User: What surface of the target does this nanobody cover? The target is an archaeal DUF309 domain-containing protein, possibly just one domain of it.

Target: MTTPLPLNDVEMALLMVGISEFNNGRYWQAHEEWEDLWKRLKVDFPEPQYKALQGLIQCAALLYQYQKENPRGVSNMWSKLCEKMGRPGNLKFTYLWGIDVGHLLAKIESYFIAANNADWNLNCNLVQIHLSEELKVDGI

Starting binder: QVQLVESGGGLVRTGGSLRLSCAASGSVTSKSVFKWYRQAPGLQREWIATIINKEAILYASSVEGRFTGSRENEETVYLYLNNLEPEDTAVYYCEVILWPTVPAYWGQGTQVTVSS

The two are predicted to dock like this:
């Protein structure tokens, strides 16, 4: 697995702002905040950085489309985010800037499955992103 | 478990200046991110600035060049409002986003009124 490079303070702050919007169920706003971060990363390229962020943007877009009861939108976003981040059980990276990608994708997959069964009753706010400190040794 | 208190609002004439303060109490650290918003009557909340640290501050295009943010320390940020116009009349709010769990807390707001 390839791990994207660490974010600088400005980039991490933009990530945090988007996570706050995401955790409050404002998925379109989270998408917009992370697009501002993506624009900064794209200028300075490395590819793993901006591809990983595209995956996060697509997680937010998926939940937005789920709220709109748009099954094609959900399926399109699921396909795109898996290209960026991998699938549950075969991830391209384990952590993304302190985010547990495996846990996030497992939660998002439930919404993809539900949408494919025309089940729009899941509460999207149950998907919460929490940052971990990678310097906490021994996986706690 | 964080309380925010905004202050420094008031009545000022067009072209005037004010300094707004936001003081946090509780579990705020140097990694916490402060934001300023404003809300005029009947309008949506508008983002003004994001104060990351002493050197890294982002501004909305509508206020860039007129408003200046600063971070005094871990618990206190300022917003300097210059060349105020009647359109700047609003309640100004401070928000803090904590690390690492990323909860957000809001203050009660401080009124800024700009008279012609």
């Amino acid at each position: 697995m390839t791990t994207p490079l660490p974010l600088n303070d400005v980039e991490m702050a933009l990530l945090m702002v988007g996570i706050s919007e995401f955790n409050n169920g404002r998925y379109w706003q989270a998408h917009e905040e992370w697009e501002d971060l993506w624009k900064r990363l794209k200028v300075d390229f490395p590819e793993p950085q901006y591809k990983a962020l595209q995956g996060l943007i697509q997680c937010a877009a998926l939940l937005y489309q789920y709220q709109k009861e748009n099954p094609r939108g959900v399926s399109n976003m699921w396909s795109k985010l898996c290209e960026k981040m991998g699938r549950p059980g075969n991830l391209k990276f384990t952590y993304l800037w302190g985010i547990d990608v495996g846990h996030l994708l497992a939660k998002i997959e439930s919404y993809f499955i539900a949408a494919n069964n025309a089940d729009w009753n899941l509460n999207c706010n149950l998907v919460q992103i929490h940052l971990s400190e990678e310097l906490k040794v021994d996986g706690i | 478990q964080v309380q925010l208190v905004e202050s420094g609002g008031g009545l000022v004439r067009t072209g005037g200046s004010l300094r707004l303060s936001c003081a946090a109490s509780g579990s705020v650290t140097s990694k916490s991110v402060f934001k300023w918003y404003r809300q005029a009557p009947g309008l949506q909340r508008e983002w003004i600035a994001t104060i990351i640290n002493k050197e890294a501050i982002l501004y909305a295009s509508s206020v860039e060049g007129r408003f200046t943010g600063s971070r005094e320390n871990e618990e206190t940020v300022y917003l300097y409002l210059n060349n105020l116009e009647p359109e700047d009349t609003a309640v100004y709010y401070c928000e803090v986003i904590l690390w690492p769990t990323v909860p957000a807390y809001w203050g009660q707001g401080t009124q800024v009124t700009v008279s012609s």

Advisor: It covers a largely hydrophobic helical face, including target Val10, Ala13, Met16, Val17 and Ser20, plus Leu131 in a nearby loop. Numbering is sequential along each chain, rather than by an antibody scheme. Every structure and every statement about binding here is computed, not measured.

User: What does a candidate with K35N and L98K do?

Advisor: Computed binding goes down. Binder Lys35 rests on target Val17, and binder Leu98 grazes target Met16. One mutation shortens a contacting side chain and the other adds charge near a nonpolar patch, but without a reliable pose either could be responsible.

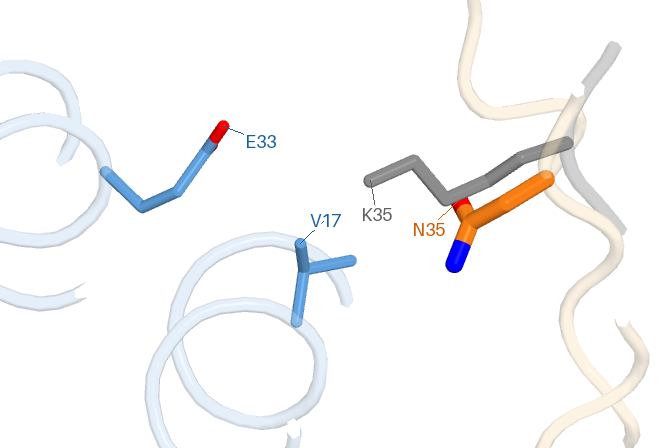
K35N beside target Val17 and Glu33, with the old side chain gray, the new one orange and target residues blue. Each close-up shows one of several predicted models, with close polar atoms joined by dashes; the text goes by what most predictions agree on, which may be fewer bonds.

User: What about I97V?

Advisor: The modelled interaction gets weaker. Binder Ile97, in CDR3, sits against target Val17 and Ser20. Valine is a carbon shorter and may fill that space less well, though its placement is uncertain.

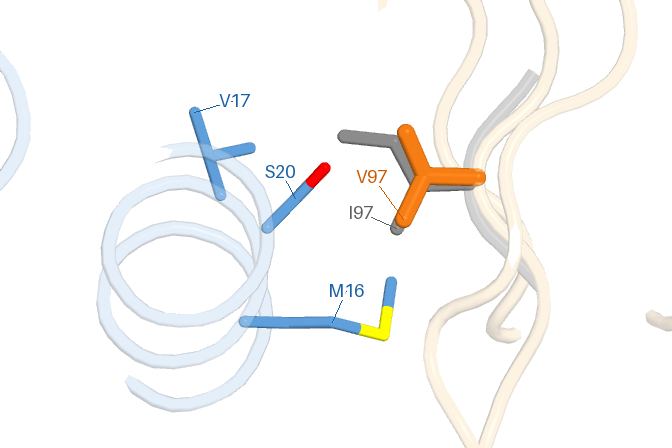
I97V with target Met16, Val17 and Ser20.

User: And I52L in CDR2?

Advisor: It is predicted to be harmful. Binder Ile52 covers target Val10 and Ala13. Leucine is just as large but branches differently, so shape probably matters, although the candidate has no dependable pose.

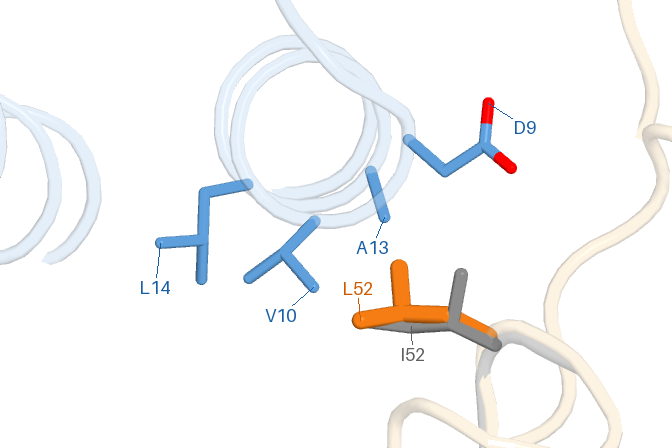
I52L laid onto the baseline's pose, near target Asp9, Val10, Ala13 and Leu14.

User: How does L58P fare?

Advisor: Computed binding falls, so the starting design remains the baseline. Binder Leu58, in CDR2, leans on target Leu14. Proline cannot be placed confidently; it might lose that contact or distort the backbone.

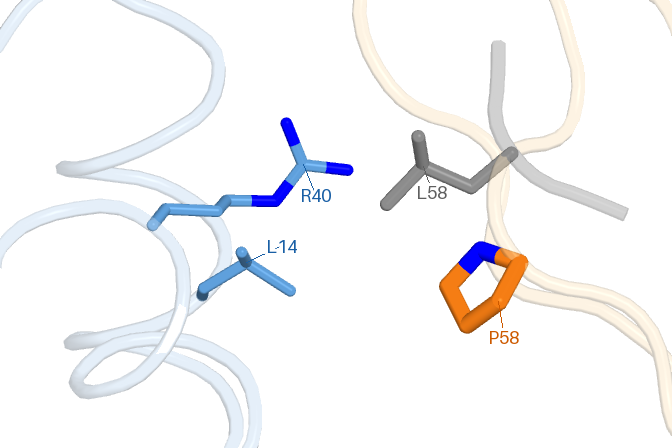
L58P with target Leu14 and Arg40.

User: What happens with A104N?

Advisor: Computed binding goes up, and this candidate becomes the baseline. Binder Ala104, in CDR3, only brushes target Ser20, whereas asparagine hydrogen-bonds to target Asn24. A longer, polar side chain seems to suit this polar edge of the site.

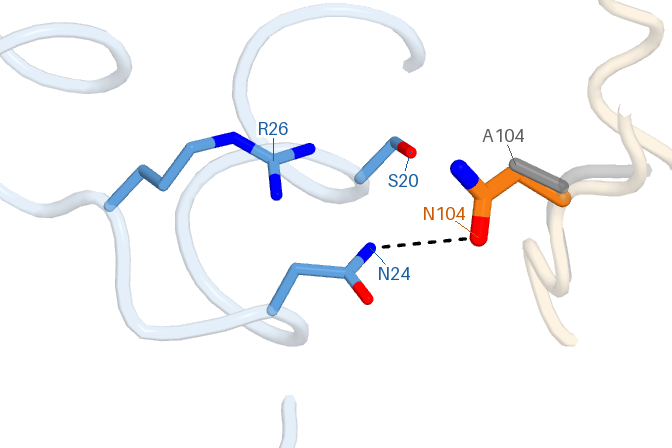
A104N with target Ser20, Asn24 and Arg26.

User: On that baseline, what does V102A do?

Advisor: Computed binding is about unchanged, and the mutation is not kept. Binder Val102, in CDR3, touches target Met16, Ile19, Ser20 and Leu131. Alanine retains target Ile19 and Ser20 and adds a backbone hydrogen bond to the serine.

Elsewhere, binder Lys35 gains a salt bridge to target Glu33, but binder Glu95 nears the like-charged target Glu21, and binder Pro100 loses its hold on target Leu131. The gains and losses may cancel.

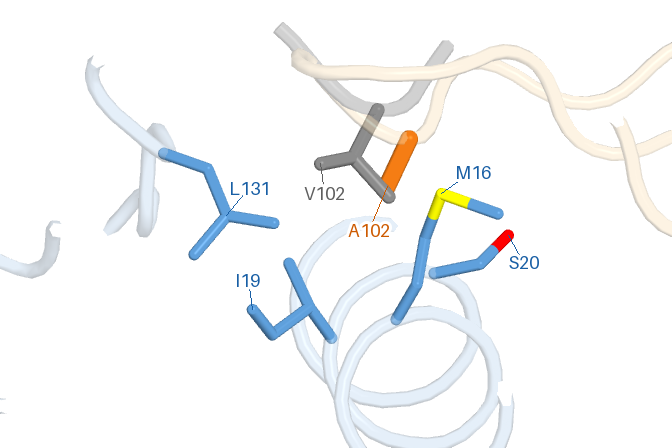
V102A with target Met16, Ile19, Ser20 and Leu131.

User: And P100G?

Advisor: The modelled interaction gets much weaker. Binder Pro100, in CDR3, lies against target Leu131 and Glu133, with a hydrogen bond joining its backbone to the leucine's. Glycine removes the ring and may loosen the loop, but no trustworthy pose confirms this.

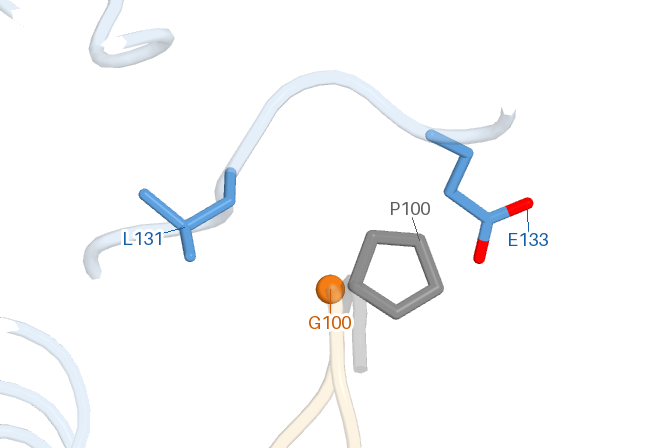
P100G with target Leu131 and Glu133.

User: What does I97F give?

Advisor: Computed binding drops sharply. In this baseline, binder Ile97 fits against target Met16, Val17 and Ser20. The new arrangement is unclear, but an aromatic ring may be too bulky. Since valine also does worse, the position seems to need a close fit.

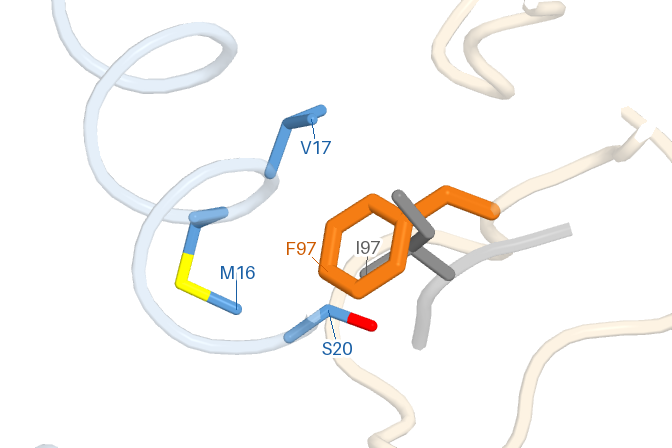
I97F with target Met16, Val17 and Ser20.

User: What about P100R together with V102I?

Advisor: The pair is predicted to be very harmful. Both original binder residues touch target Leu131. Arginine replaces a rigid ring with a long, charged chain, and isoleucine adds bulk. The pose is unreliable, and their effects cannot be separated.

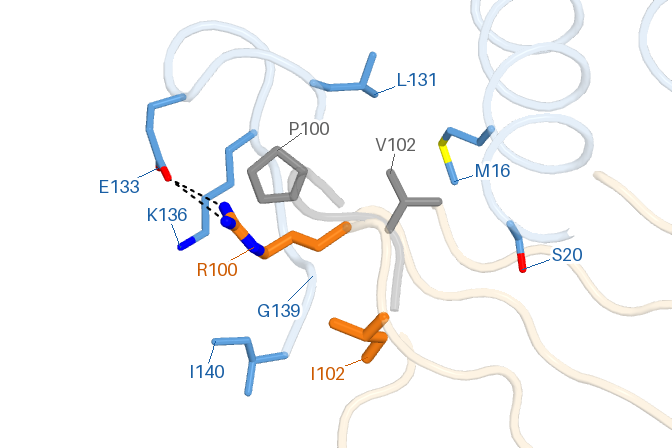
P100R and V102I with target residues including Met16, Ser20, Leu131 and Glu133.

User: And V102L alone?

Advisor: Computed binding goes far down. Binder Val102 nestles between the target helix and target Leu131. Leucine's contacts are uncertain, but since alanine is tolerated, limited room is a reasonable inference.

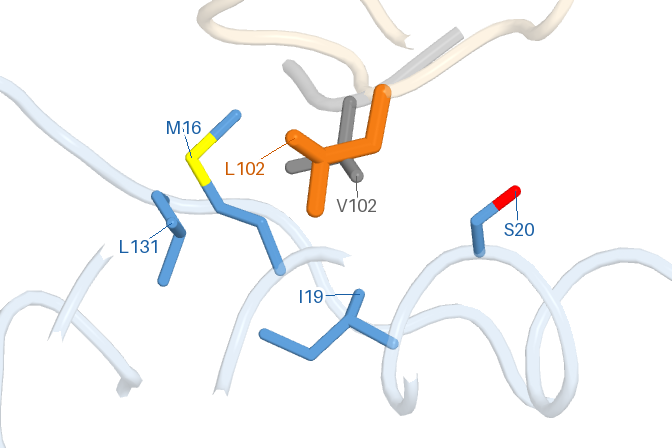
V102L with target Met16, Ile19, Ser20 and Leu131.

User: How about L58I with L98Y?

Advisor: The modelled interaction weakens greatly. In this baseline, binder Leu58 only skims target Leu14 and Arg40, and binder Leu98 hardly reaches target Met16. Such light contacts do not explain the loss, and the candidate has no credible pose.

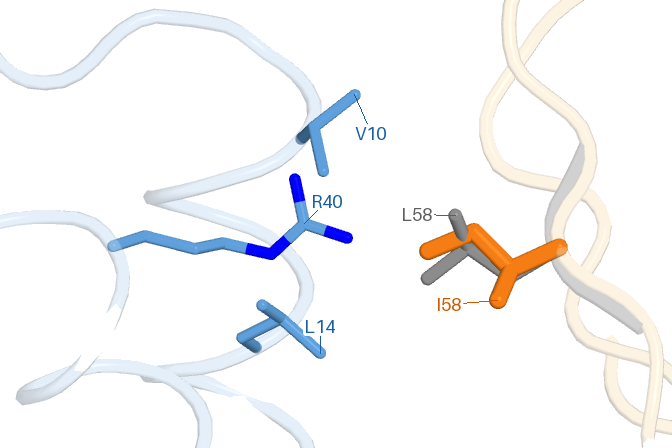
L58I laid onto the baseline's pose, near target Val10, Leu14 and Arg40.

User: What do K31L and P100K do together?

Advisor: They send computed binding steeply down. Binder Lys31, in CDR1, has only a glancing contact with target Met16, while binder Pro100 holds target Leu131. Losing proline is a plausible cause, given P100G, but neither mutation is isolated and the new contacts are unknown.

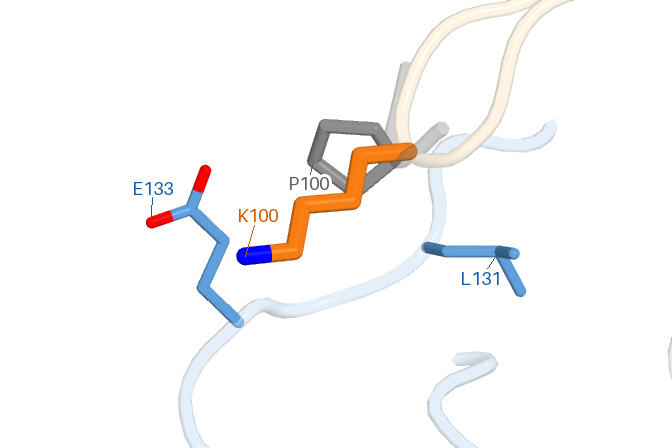
P100K with target Leu131 and Glu133.

User: And A56S with P100R?

Advisor: This candidate is predicted to bind far more weakly, with no settled pose. Binder Ala56, in CDR2, just grazes target Val10. Suspicion again falls on losing proline's fit against target Leu131, though the serine may contribute.

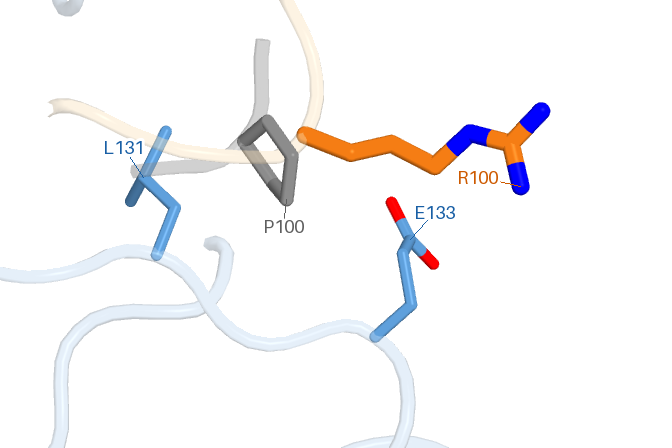
P100R with target Leu131 and Glu133.

User: What is the effect of W99L?

Advisor: It is predicted to be strongly harmful. Binder Trp99, in CDR3, spreads across target Met12, Met16 and Leu131. Leucine probably cannot span that broad hydrophobic patch, though where it would sit is uncertain.

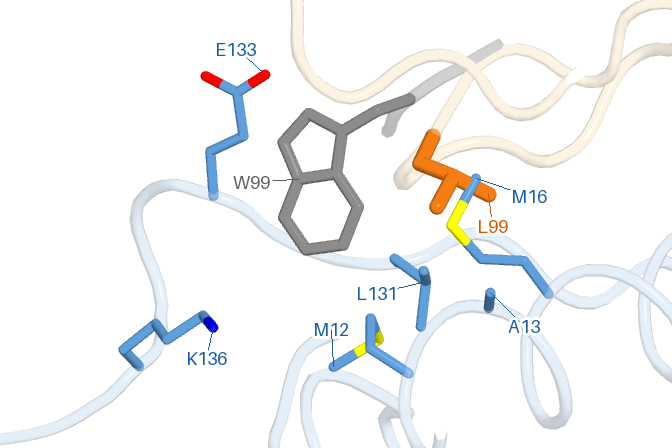
W99L laid onto the baseline's pose, with target residues including Met12, Met16 and Leu131.

User: What about I52L plus I97L?

Advisor: Computed binding falls a long way. Binder Ile52 contacts target Asp9, Val10 and Ala13, and binder Ile97 lies further along the same helix. Both mutations preserve hydrophobicity but move a branch. I52L already does worse in the starting design, and the share of I97L is unknown, as is the new pose.

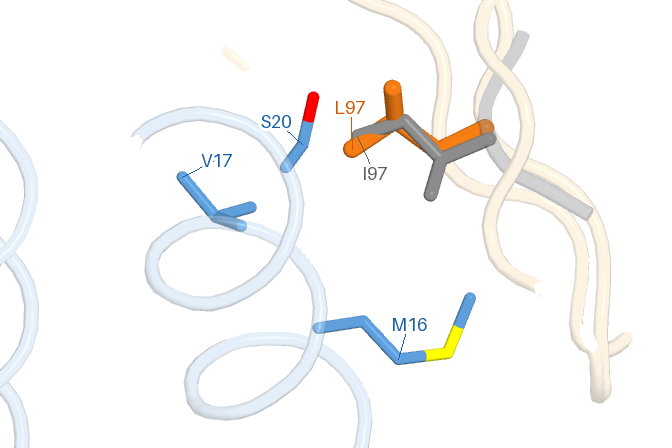
I97L with target Met16, Val17 and Ser20.

User: And V33H with N53I?

Advisor: The modelled interaction becomes far weaker. Binder Val33, in CDR1, sits on target Ala13 and Met16, and binder Asn53, in CDR2, hydrogen-bonds to target Asp9. Histidine may crowd the helix, and isoleucine's side chain cannot make that bond. Either could matter, and the candidate cannot be positioned reliably.

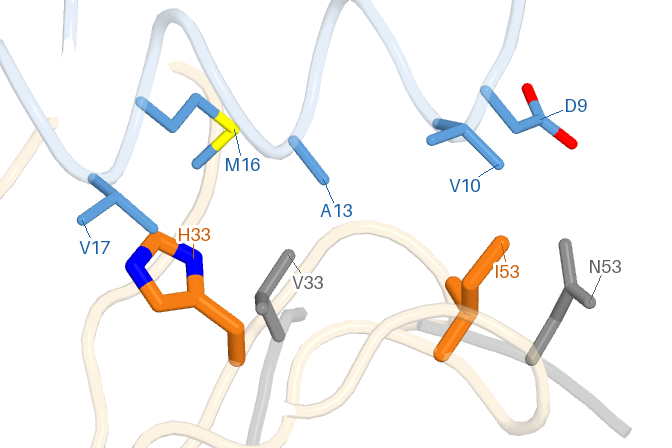
V33H and N53I with target Asp9, Val10, Ala13, Met16 and Val17.

User: How does I57V with V102A fare?

Advisor: The pair is predicted to be helpful, and both join A104N in the baseline. Binder Ala102 again touches target Ile19 and Ser20, with a backbone hydrogen bond to the serine. Binder Thr101 gains a backbone hydrogen bond to target Asn23 and contact with target His130.

Binder position 57, in CDR2, has no steady target contact before or after. Since V102A alone changes little, I57V appears to help indirectly, perhaps only in this combination.

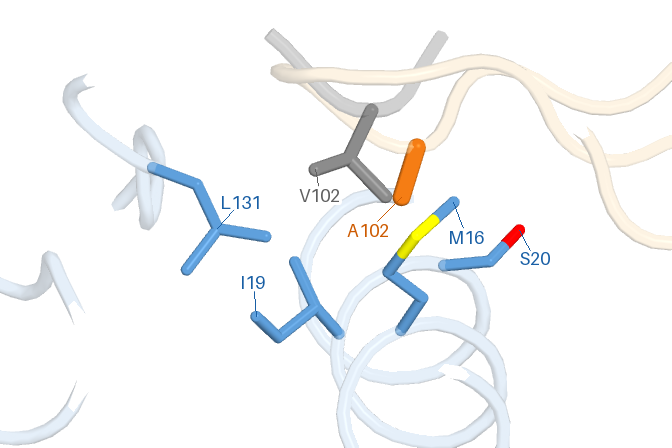
V102A with target Met16, Ile19, Ser20 and Leu131.

User: What does P103Q do?

Advisor: The modelled interaction gets much stronger, making this the baseline. Neither proline nor glutamine at this CDR3 position steadily touches the target. Binder Pro100 gains contact with target Glu133 but loses its packing and hydrogen bond with target Leu131. Binder Thr101 loses its bond to target Asn23, and binder Glu95 approaches the like-charged target Glu21.

These contacts do not explain the gain. Removing proline's backbone constraint may let the loop settle better.

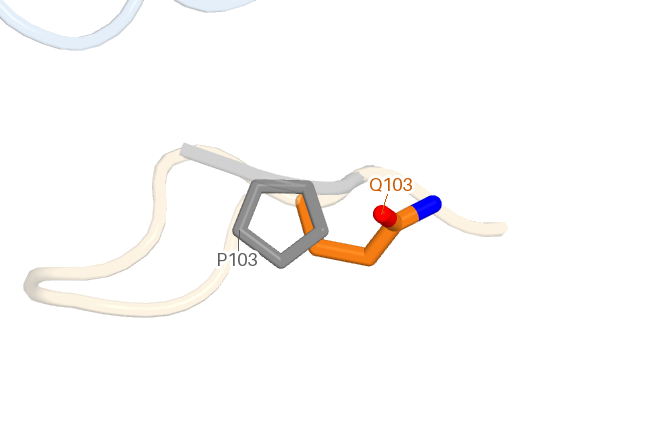
P103Q, with no target residue close enough to be drawn.

User: Which design is best overall?

Advisor: The one carrying I57V, V102A, P103Q and A104N. Its computed binding is far above the starting design's, and its interface is predicted with confidence.

Final binder: QVQLVESGGGLVRTGGSLRLSCAASGSVTSKSVFKWYRQAPGLQREWIATIINKEAVLYASSVEGRFTGSRENEETVYLYLNNLEPEDTAVYYCEVILWPTAQNYWGQGTQVTVSS

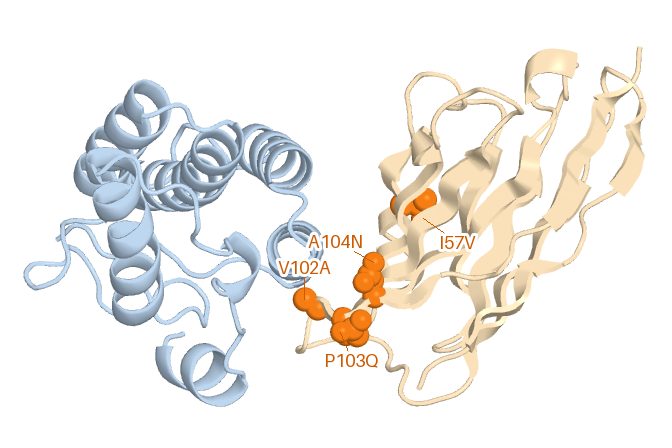
The whole final complex, with the target pale blue, the binder pale orange and side chains that differ from the start as orange spheres.

User: So what does this target want from a binder?

Advisor: The predictions favor closely fitted hydrophobic side chains along the target helix: binder Ile52 over target Val10 and Ala13, binder Ile97 over target Met16, Val17 and Ser20, and the broad ring of binder Trp99 across target Met12, Met16 and Leu131. Binder Val33 and Leu58 add packing, and binder Lys35 pairs with target Glu33, though Val33 and Lys35 are never mutated alone.

In the binder's CDR3, they favor proline at 100, a small residue at 102, glutamine over proline at 103, and asparagine at 104 to reach target Asn24. Binder Val57 is favored alongside Ala102, despite making no steady contact.

They disfavor resizing binder Ile97, shrinking Trp99, replacing Pro100, enlarging position 102 or putting proline at 58. Even exchanging isoleucine for leucine at binder position 52 lowers computed binding, so this surface appears to need matching shape as well as hydrophobicity.